Scientist: The target is an amino-acid N-acetyltransferase from Acetobacteroides: MNISIDPVRPESIEEVKSLLAANNLPTADISDDAVLLFEARQSNEQVGTIGLEKYDGAGLIRSLAVKDGLKGLGIGEKLVNHLLDYCASEQVTELYLLTTTTEKYFEKFGFQQISRDMVSEEIRQTREFKDICPCSAVVMHKPL

The starting binder is a nanobody, numbered sequentially along its chain: EVQLVESGGGLVQAGGSLRLSCVASGITGLSRNMAWYRQPPGNERDWVATILGRSGYYADSVKGRFTVSRDNAKNTLYLQMNSLEPEDTATYYCWDKKNSIWGQGTLVTVSS

Predicted starting complex, target first:
């Protein structure tokens, strides 16, 4: 399966918004400079996305989505692994994410649940952390 | 006002090299996500390369031959183009995601 993963381009942004909306994920702030988005394509068809909010040495994973009908084919894993490689090359030393339903999925990538008050100050102040995800969301963390 | 100005284009023989520059003004630093596009004569504008932080991403047609880089102290984005082919003939544009702006372009002509 030939999947290319590249930063989202301006000509793809509406396609990205549609995929995120279909997965009940936020679209209002994806153009912010702090938000880095990648798209996965197979034969020029967008099949998934993943995002990163990067702050100094920390990052917040967000906007992971796979196109309906293509889930379970390892696309999400390829997106996560690409993001981990990108973070290593950019000297990101720790990653966070918020999830209500997928904590076991991220454990296989080395994430562990932590309490919200153990999160770095920069991440605690993000819109994603404060406003967008429900307060029942689990915080996951991975040192890099 | 944010502006992008490309330079470094010109006439080069096949197999040759050029380095393009894109200087950003009106900002305190280059955006994290910047890109190069090109428009061949009579054709649509095509993506060439993106730099995201320090990491470069490339279209298949230029992988291994082109390198995108940045110098934040000079607010300048670069495109090093090696092993040029006549198919690389185009006007090359830089793009800044944060400000949603394009430069004016610089023409590259590769003769056989």

How does it sit?

Colleague: Every structure here is modelled and every binding verdict a prediction, not a measurement. The binder's CDR2 supplies most contacts, covering target P7, L36, F38 and Y86 and hydrogen-bonding to the helix carrying H82, S89 and E90. CDR1 reaches target L36, CDR3 touches P10 and D33, and the framework meets D6, R9 and E11. This design is our initial template, meaning the best so far.

Scientist: The first trial makes L52T, G53E and Y57W in CDR2, and K98R in CDR3. L52 lies against target P7, L36, F38 and Y86, which G53 grazes. Y57 hydrogen-bonds to target H82, and K98 touches target D33. Does this bind more tightly than the template?

Colleague: No, predicted binding is far weaker. T52 trades the greasy contacts for hydrogen bonds to target Y86 and E90, and W57 loses the H82 bond. E53 only brushes target K54, while R98 stays on D33. Uncovering the hydrophobic patch may be costly.

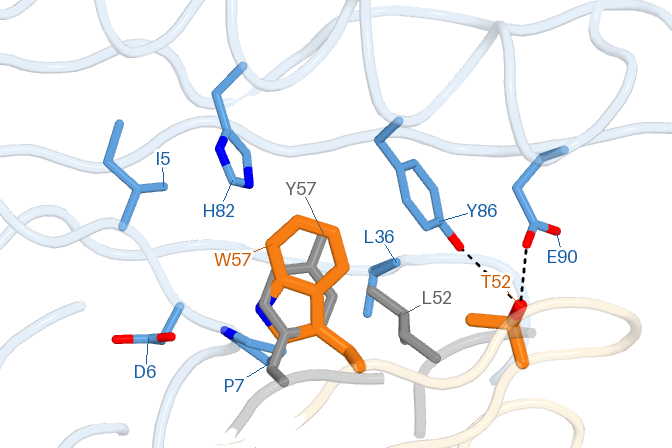
Binder Y57W and L52T near target P7, L36, H82 and Y86, with old side chains gray, new ones orange and target residues blue. Each close-up shows one of several predicted models, with close polar atoms joined by dashes; some don't hold up in repeat predictions, and the text doesn't count them.

Scientist: Next come R32I and N33Y in CDR1, with S55K and Y57M. R32 rests on target L36, N33 has no steady partner, S55 hydrogen-bonds to target S89 and E90, and Y57 covers target P7 and F38. What happens to the interaction?

Colleague: It is predicted to loosen greatly. The model cannot place the binder reliably, so any explanation is tentative, but two hydrogen-bonding hydroxyls in CDR2 disappear together.

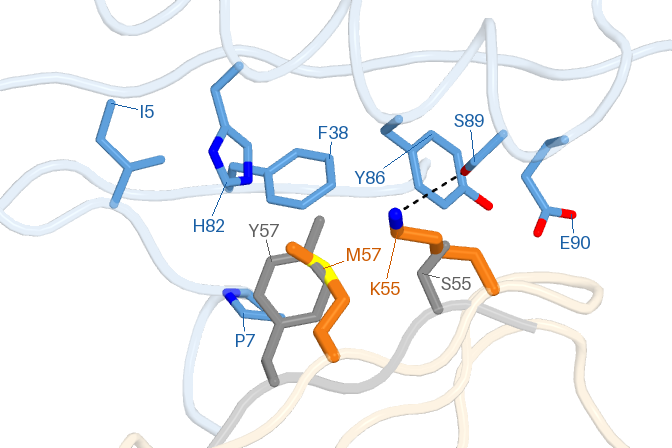
Binder Y57M and S55K with target P7, F38, H82, S89 and E90.

Scientist: Take R32L, L52I, R54S and S55T. R32 and L52 share target L36, while R54's backbone and S55 both bond to target E90. A better or a worse binder?

Colleague: Worse, by prediction. L32 finds no steady contact, and I52 loses target F38 and the backbone bond to Y86. S54 and T55 preserve the E90 bonds, so I suspect the lost packing.

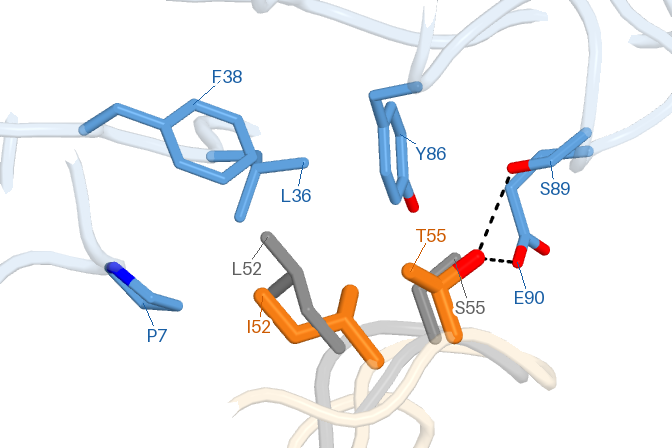
Binder L52I and S55T with target P7, L36, F38, Y86 and E90.

Scientist: What about R54N with Y57M? R54's backbone bonds to target E90, and Y57 touches target D6, P7, F38 and H82. Is binding tighter?

Colleague: No, it is computed to be much weaker, with no dependable binding position. Methionine offers neither tyrosine's flat ring nor its hydroxyl, a plausible cause, though R54N could contribute.

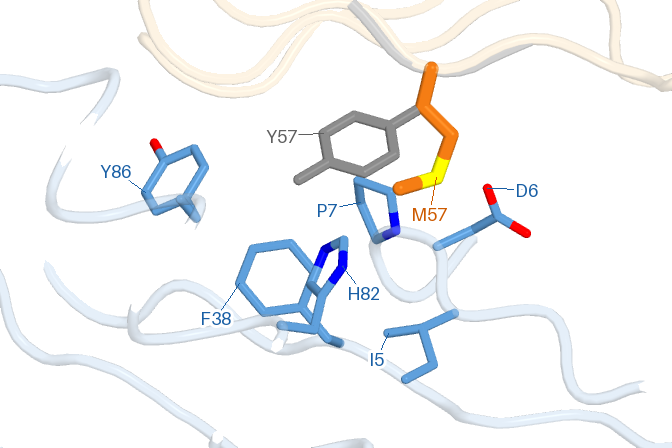
Binder Y57M, laid onto the earlier design's pose, near target P7, F38 and H82.

Scientist: Now N33Q and K98S. N33 lacks a regular partner, and K98 leans on target D33. What do they do to the interaction?

Colleague: They tighten it in the model, and this becomes the template. Q33 hydrogen-bonds to the backbone of target V8, perhaps thanks to its extra length. S98 keeps touching target D33, and binder R32 joins it there.

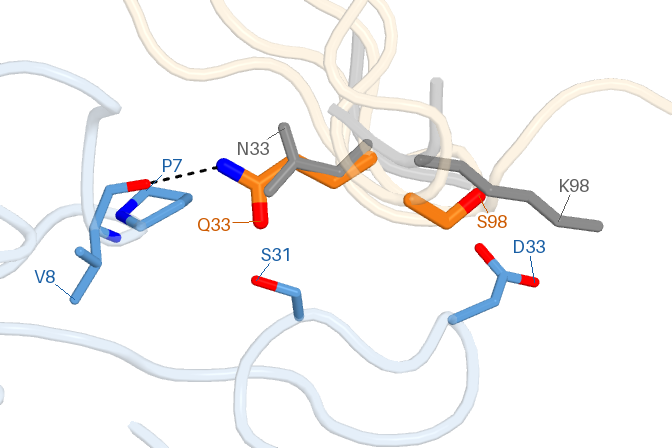
Binder K98S and N33Q with target V8, S31 and D33.

Scientist: Consider R32I, G53D, S55Y and Y57H. R32 now contacts target D33, L36 and the K54 backbone. G53 grazes target E90, S55 bonds to S89 and E90, and Y57 to H82. Better or worse?

Colleague: Far worse, the prediction says. I32 still packs but makes no hydrogen bonds. D53 forms a salt bridge with target K54, yet sits near the like-charged E90. Y55 loses serine's side-chain bonds, and H57 leaves target F38 and H82. These losses probably outweigh the salt bridge.

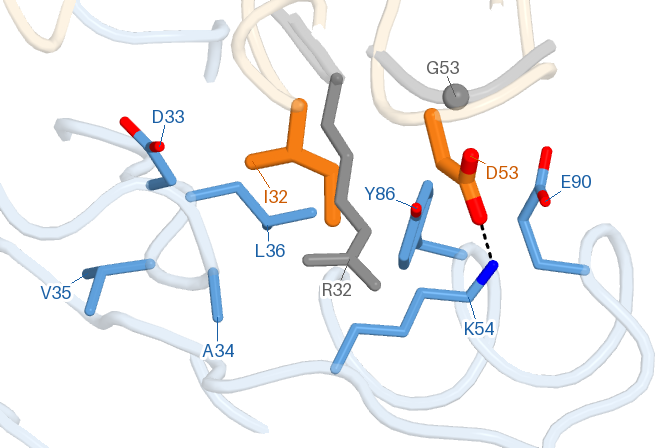
Binder R32I and G53D with target D33, L36, K54 and E90.

Scientist: Another trial pairs S55F with W95M in CDR3. S55 bonds to target S89 and E90, and W95 rests on target P10. Does it bind more tightly?

Colleague: No, expected binding is much weaker. M95 still touches target P10 and F55 packs against Y86 and S89, but position 55's hydrogen bonds vanish. Binder R32 also leaves target D33 and L36. The helix seems to favor a small polar partner at 55.

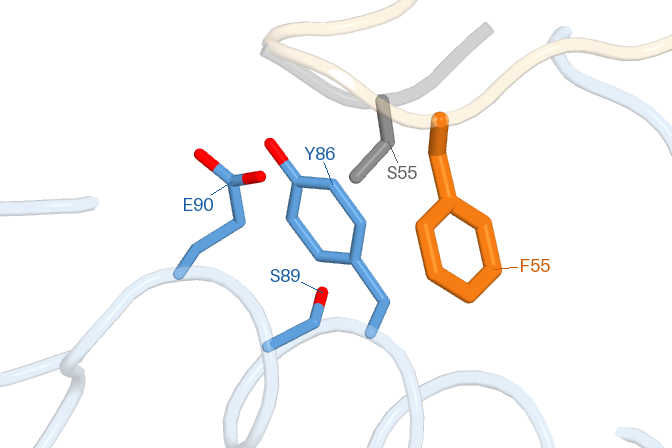
Binder S55F with target Y86, S89 and E90.

Scientist: How do S31L and R32K in CDR1 affect the interaction? Binder S31 skims target D33, while R32 engages target D33, L36 and K54.

Colleague: Nothing notable; the predicted interaction holds, and the template stays. L31 has no steady partner, and K32 only brushes target D33 and A34. That so much contact can go suggests this part of CDR1 is secondary.

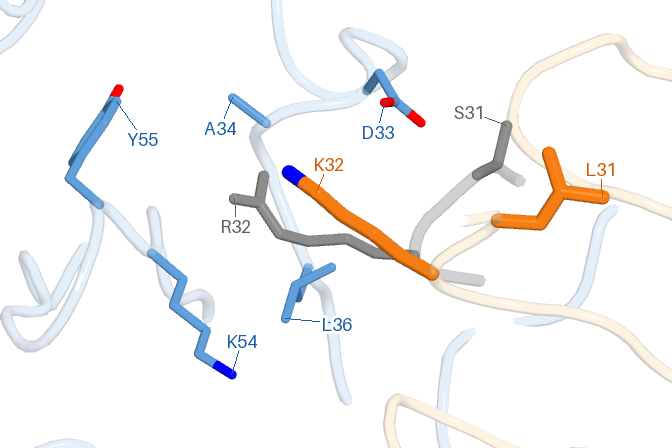
Binder R32K and S31L with target D33, A34, L36 and K54.

Scientist: Then R32L, R54E, Y57L and S98D. R32 and S98 touch target D33, R54's backbone bonds to target E90, and Y57 bonds to target H82. Does the binder get better or worse?

Colleague: Much worse in the model, and it shifts position. L32 stays by target D33, but E54 loses the E90 bond and L57 the H82 bond. D98 puts a negative charge beside target D33, so repulsion may add to the damage.

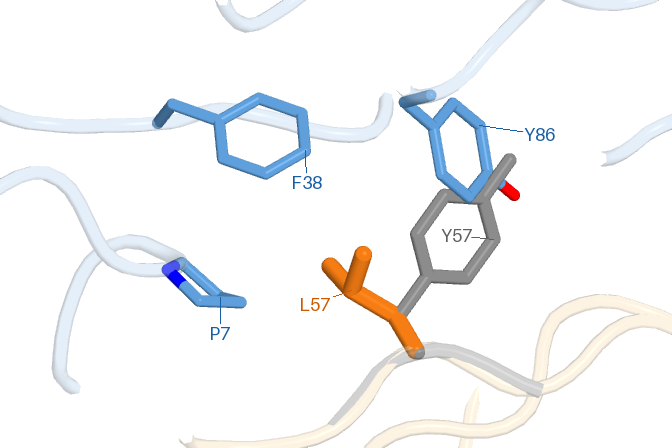
Binder Y57L near target P7, F38 and Y86, with the old binder laid onto the new pose.

Scientist: Suppose we combine R32K and L52Y. R32 contacts target D33, L36 and K54, and L52 sits among target P7, L36, F38 and Y86. Any tighter than the template?

Colleague: No, far weaker by prediction. K32 retains its bonds to target D33 and K54, but Y52 abandons P7, F38 and Y86 for A34 and K54, keeping only L36. Since R32K was tolerated alongside S31L, the likelier cause is a tyrosine too bulky for the patch.

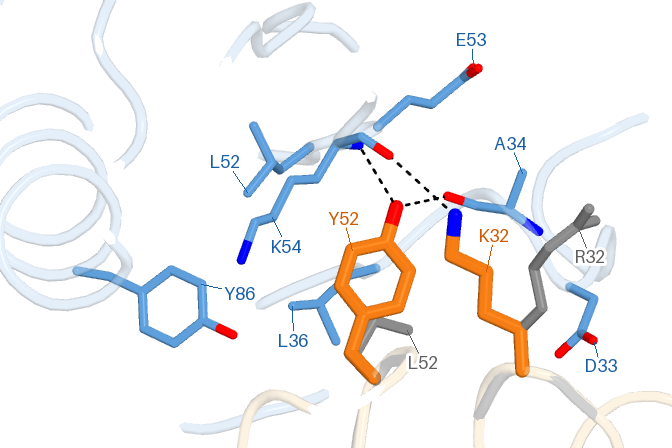
Binder L52Y and R32K near target D33, L36, K54 and Y86, with the old binder laid onto the new pose.

Scientist: What do R32K, S55N, W95Y and S98Q do? R32 and S98 lie against target D33, S55 bonds to target S89 and E90, and W95 covers target P10.

Colleague: They loosen the modelled interaction. K32 makes a salt bridge with target E90 but approaches the positive K54. Y95 keeps target P10, while Q98 hardly reaches D33. N55 holds only target S89, and the backbone bonds from binder 52 and 54 disappear, so a weaker grip on the helix may be responsible.

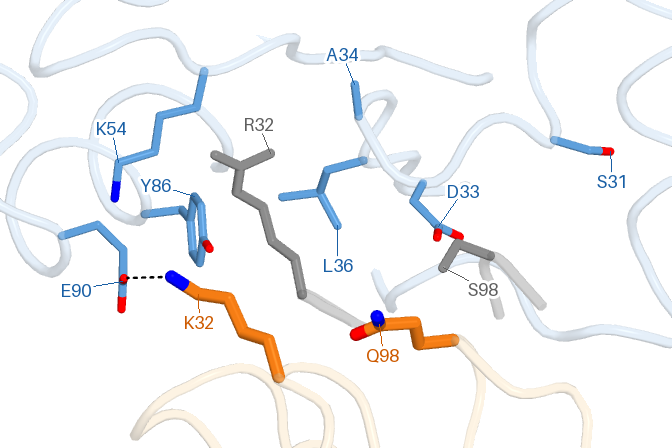
Binder R32K and S98Q with target D33, K54 and E90.

Scientist: Next are S31P, L52V, G53V and S55T. Binder S31 skims target D33, L52 occupies the hydrophobic patch, G53 grazes target Y86 and E90, and S55 bonds to the helix. Better or worse?

Colleague: A better binder, as predicted, and the new template. V52 keeps all of leucine's partners, V53 adds packing against target L36 and E90, and T55 preserves serine's hydrogen bonds. P31 still only skims target D33. Binder Y57 gains target Y86, and Q33 switches to the backbone of target L37. Compact branched side chains may fill this surface more snugly, though no single substitution can take the credit.

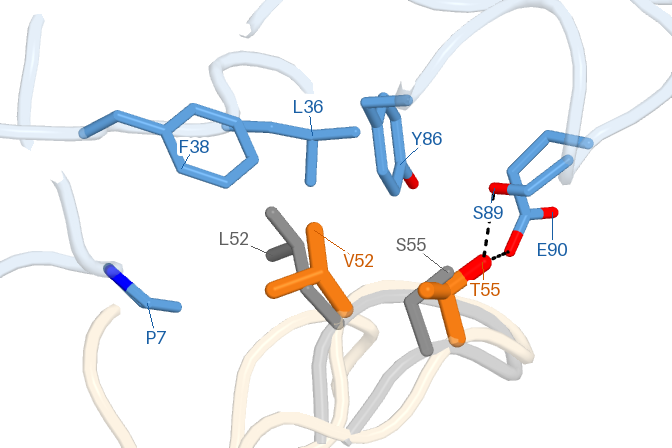
Binder L52V and S55T with target P7, L36, F38, Y86, S89 and E90.

Scientist: P31S and S98K restore two starting residues. P31 brushes target D33, and S98 packs against it. Does binding tighten?

Colleague: No, it is predicted to weaken. Both contacts persist, but binder K97 loses bonds to the backbone of target S31 and D32, and binder W95 leaves target R9. The cost may be indirect, through how the loops sit.

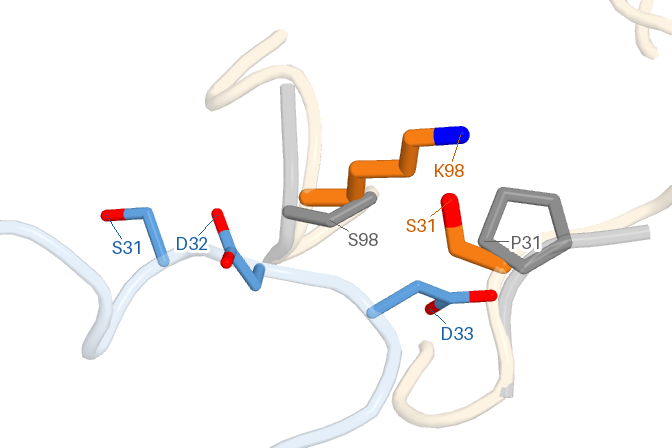
Binder S98K and P31S with target S31, D32 and D33.

Scientist: Now Q33E, T50L, V52Q and W95L. Q33 bonds to target L37's backbone, T50 touches target P7, V52 fills the patch, and W95 covers target R9 and P10. What becomes of the interaction?

Colleague: It loosens sharply in the prediction, leaving no trustworthy arrangement to inspect. A polar glutamine on the hydrophobic patch and another acid near the target's aspartates are both plausible liabilities.

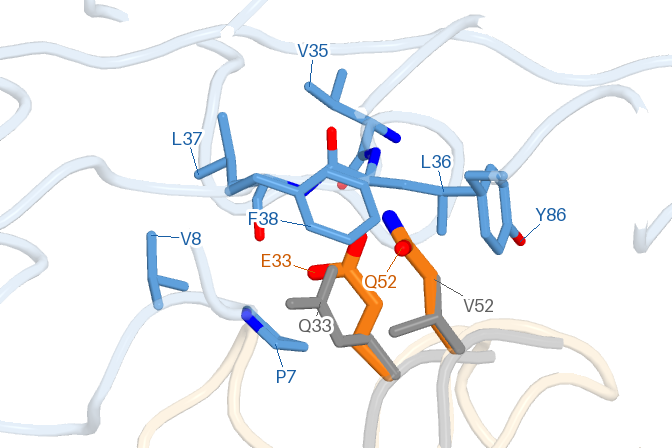
Binder V52Q and Q33E, laid onto the earlier design's pose, near target P7, L36, L37 and F38.

Scientist: And V52L with R54S? V52 touches target P7, L36, F38 and Y86, and R54's backbone bonds to target E90. Better or worse?

Colleague: A worse binder, computationally. L52 keeps the same partners and S54 even adds a bond to target E90, so their own contacts don't explain it. Binder V53 does lose target L36, perhaps crowded by leucine, and binder K97 leaves target V8.

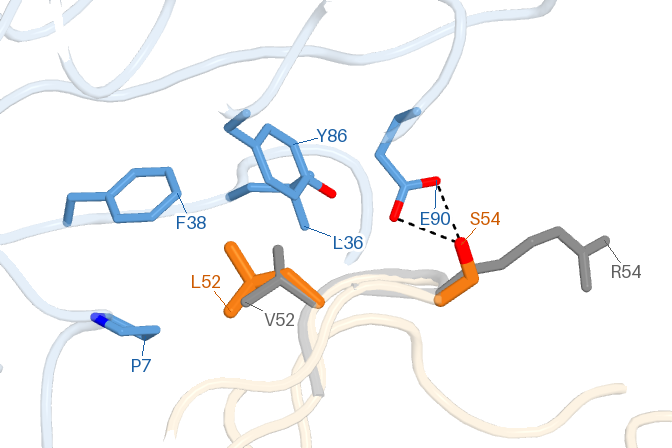
Binder V52L and R54S with target P7, L36, F38, Y86 and E90.

Scientist: Which design comes out best overall?

Colleague: The one carrying S31P, N33Q, L52V, G53V, S55T and K98S. It has a confidently modelled interface and is predicted to bind far better than the start. Its sequence is: EVQLVESGGGLVQAGGSLRLSCVASGITGLPRQMAWYRQPPGNERDWVATIVVRTGYYADSVKGRFTVSRDNAKNTLYLQMNSLEPEDTATYYCWDKSNSIWGQGTLVTVSS

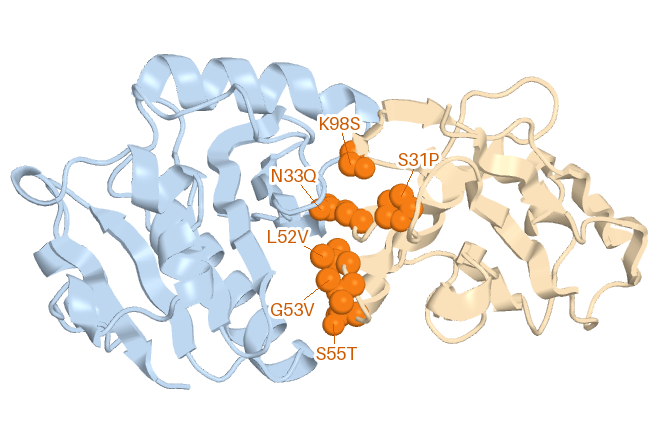
The final complex, with the target pale blue, the binder pale orange and side chains that differ from the start as orange spheres.

Scientist: So what does this target want from a binder?

Colleague: The predictions favor a CDR2 that covers target P7, L36, F38 and Y86 while hydrogen-bonding to S89 and E90. On the binder, that means compact hydrophobic residues at 52 and 53, best as paired valines, a small hydroxyl side chain at 55, and tyrosine at 57. Arginine is the safest choice at 54, although its bond comes from the backbone. Around that core, they favor Q33 reaching the target's backbone, W95 on target R9 and P10, and serine at 98, leaving K97 bonded to the target loop around S31.

They disfavor polar or aromatic residues at binder 52, bulk at 55, replacing Y57, and acids facing target D33 or E90. Since every trial combines substitutions, these preferences remain inferences.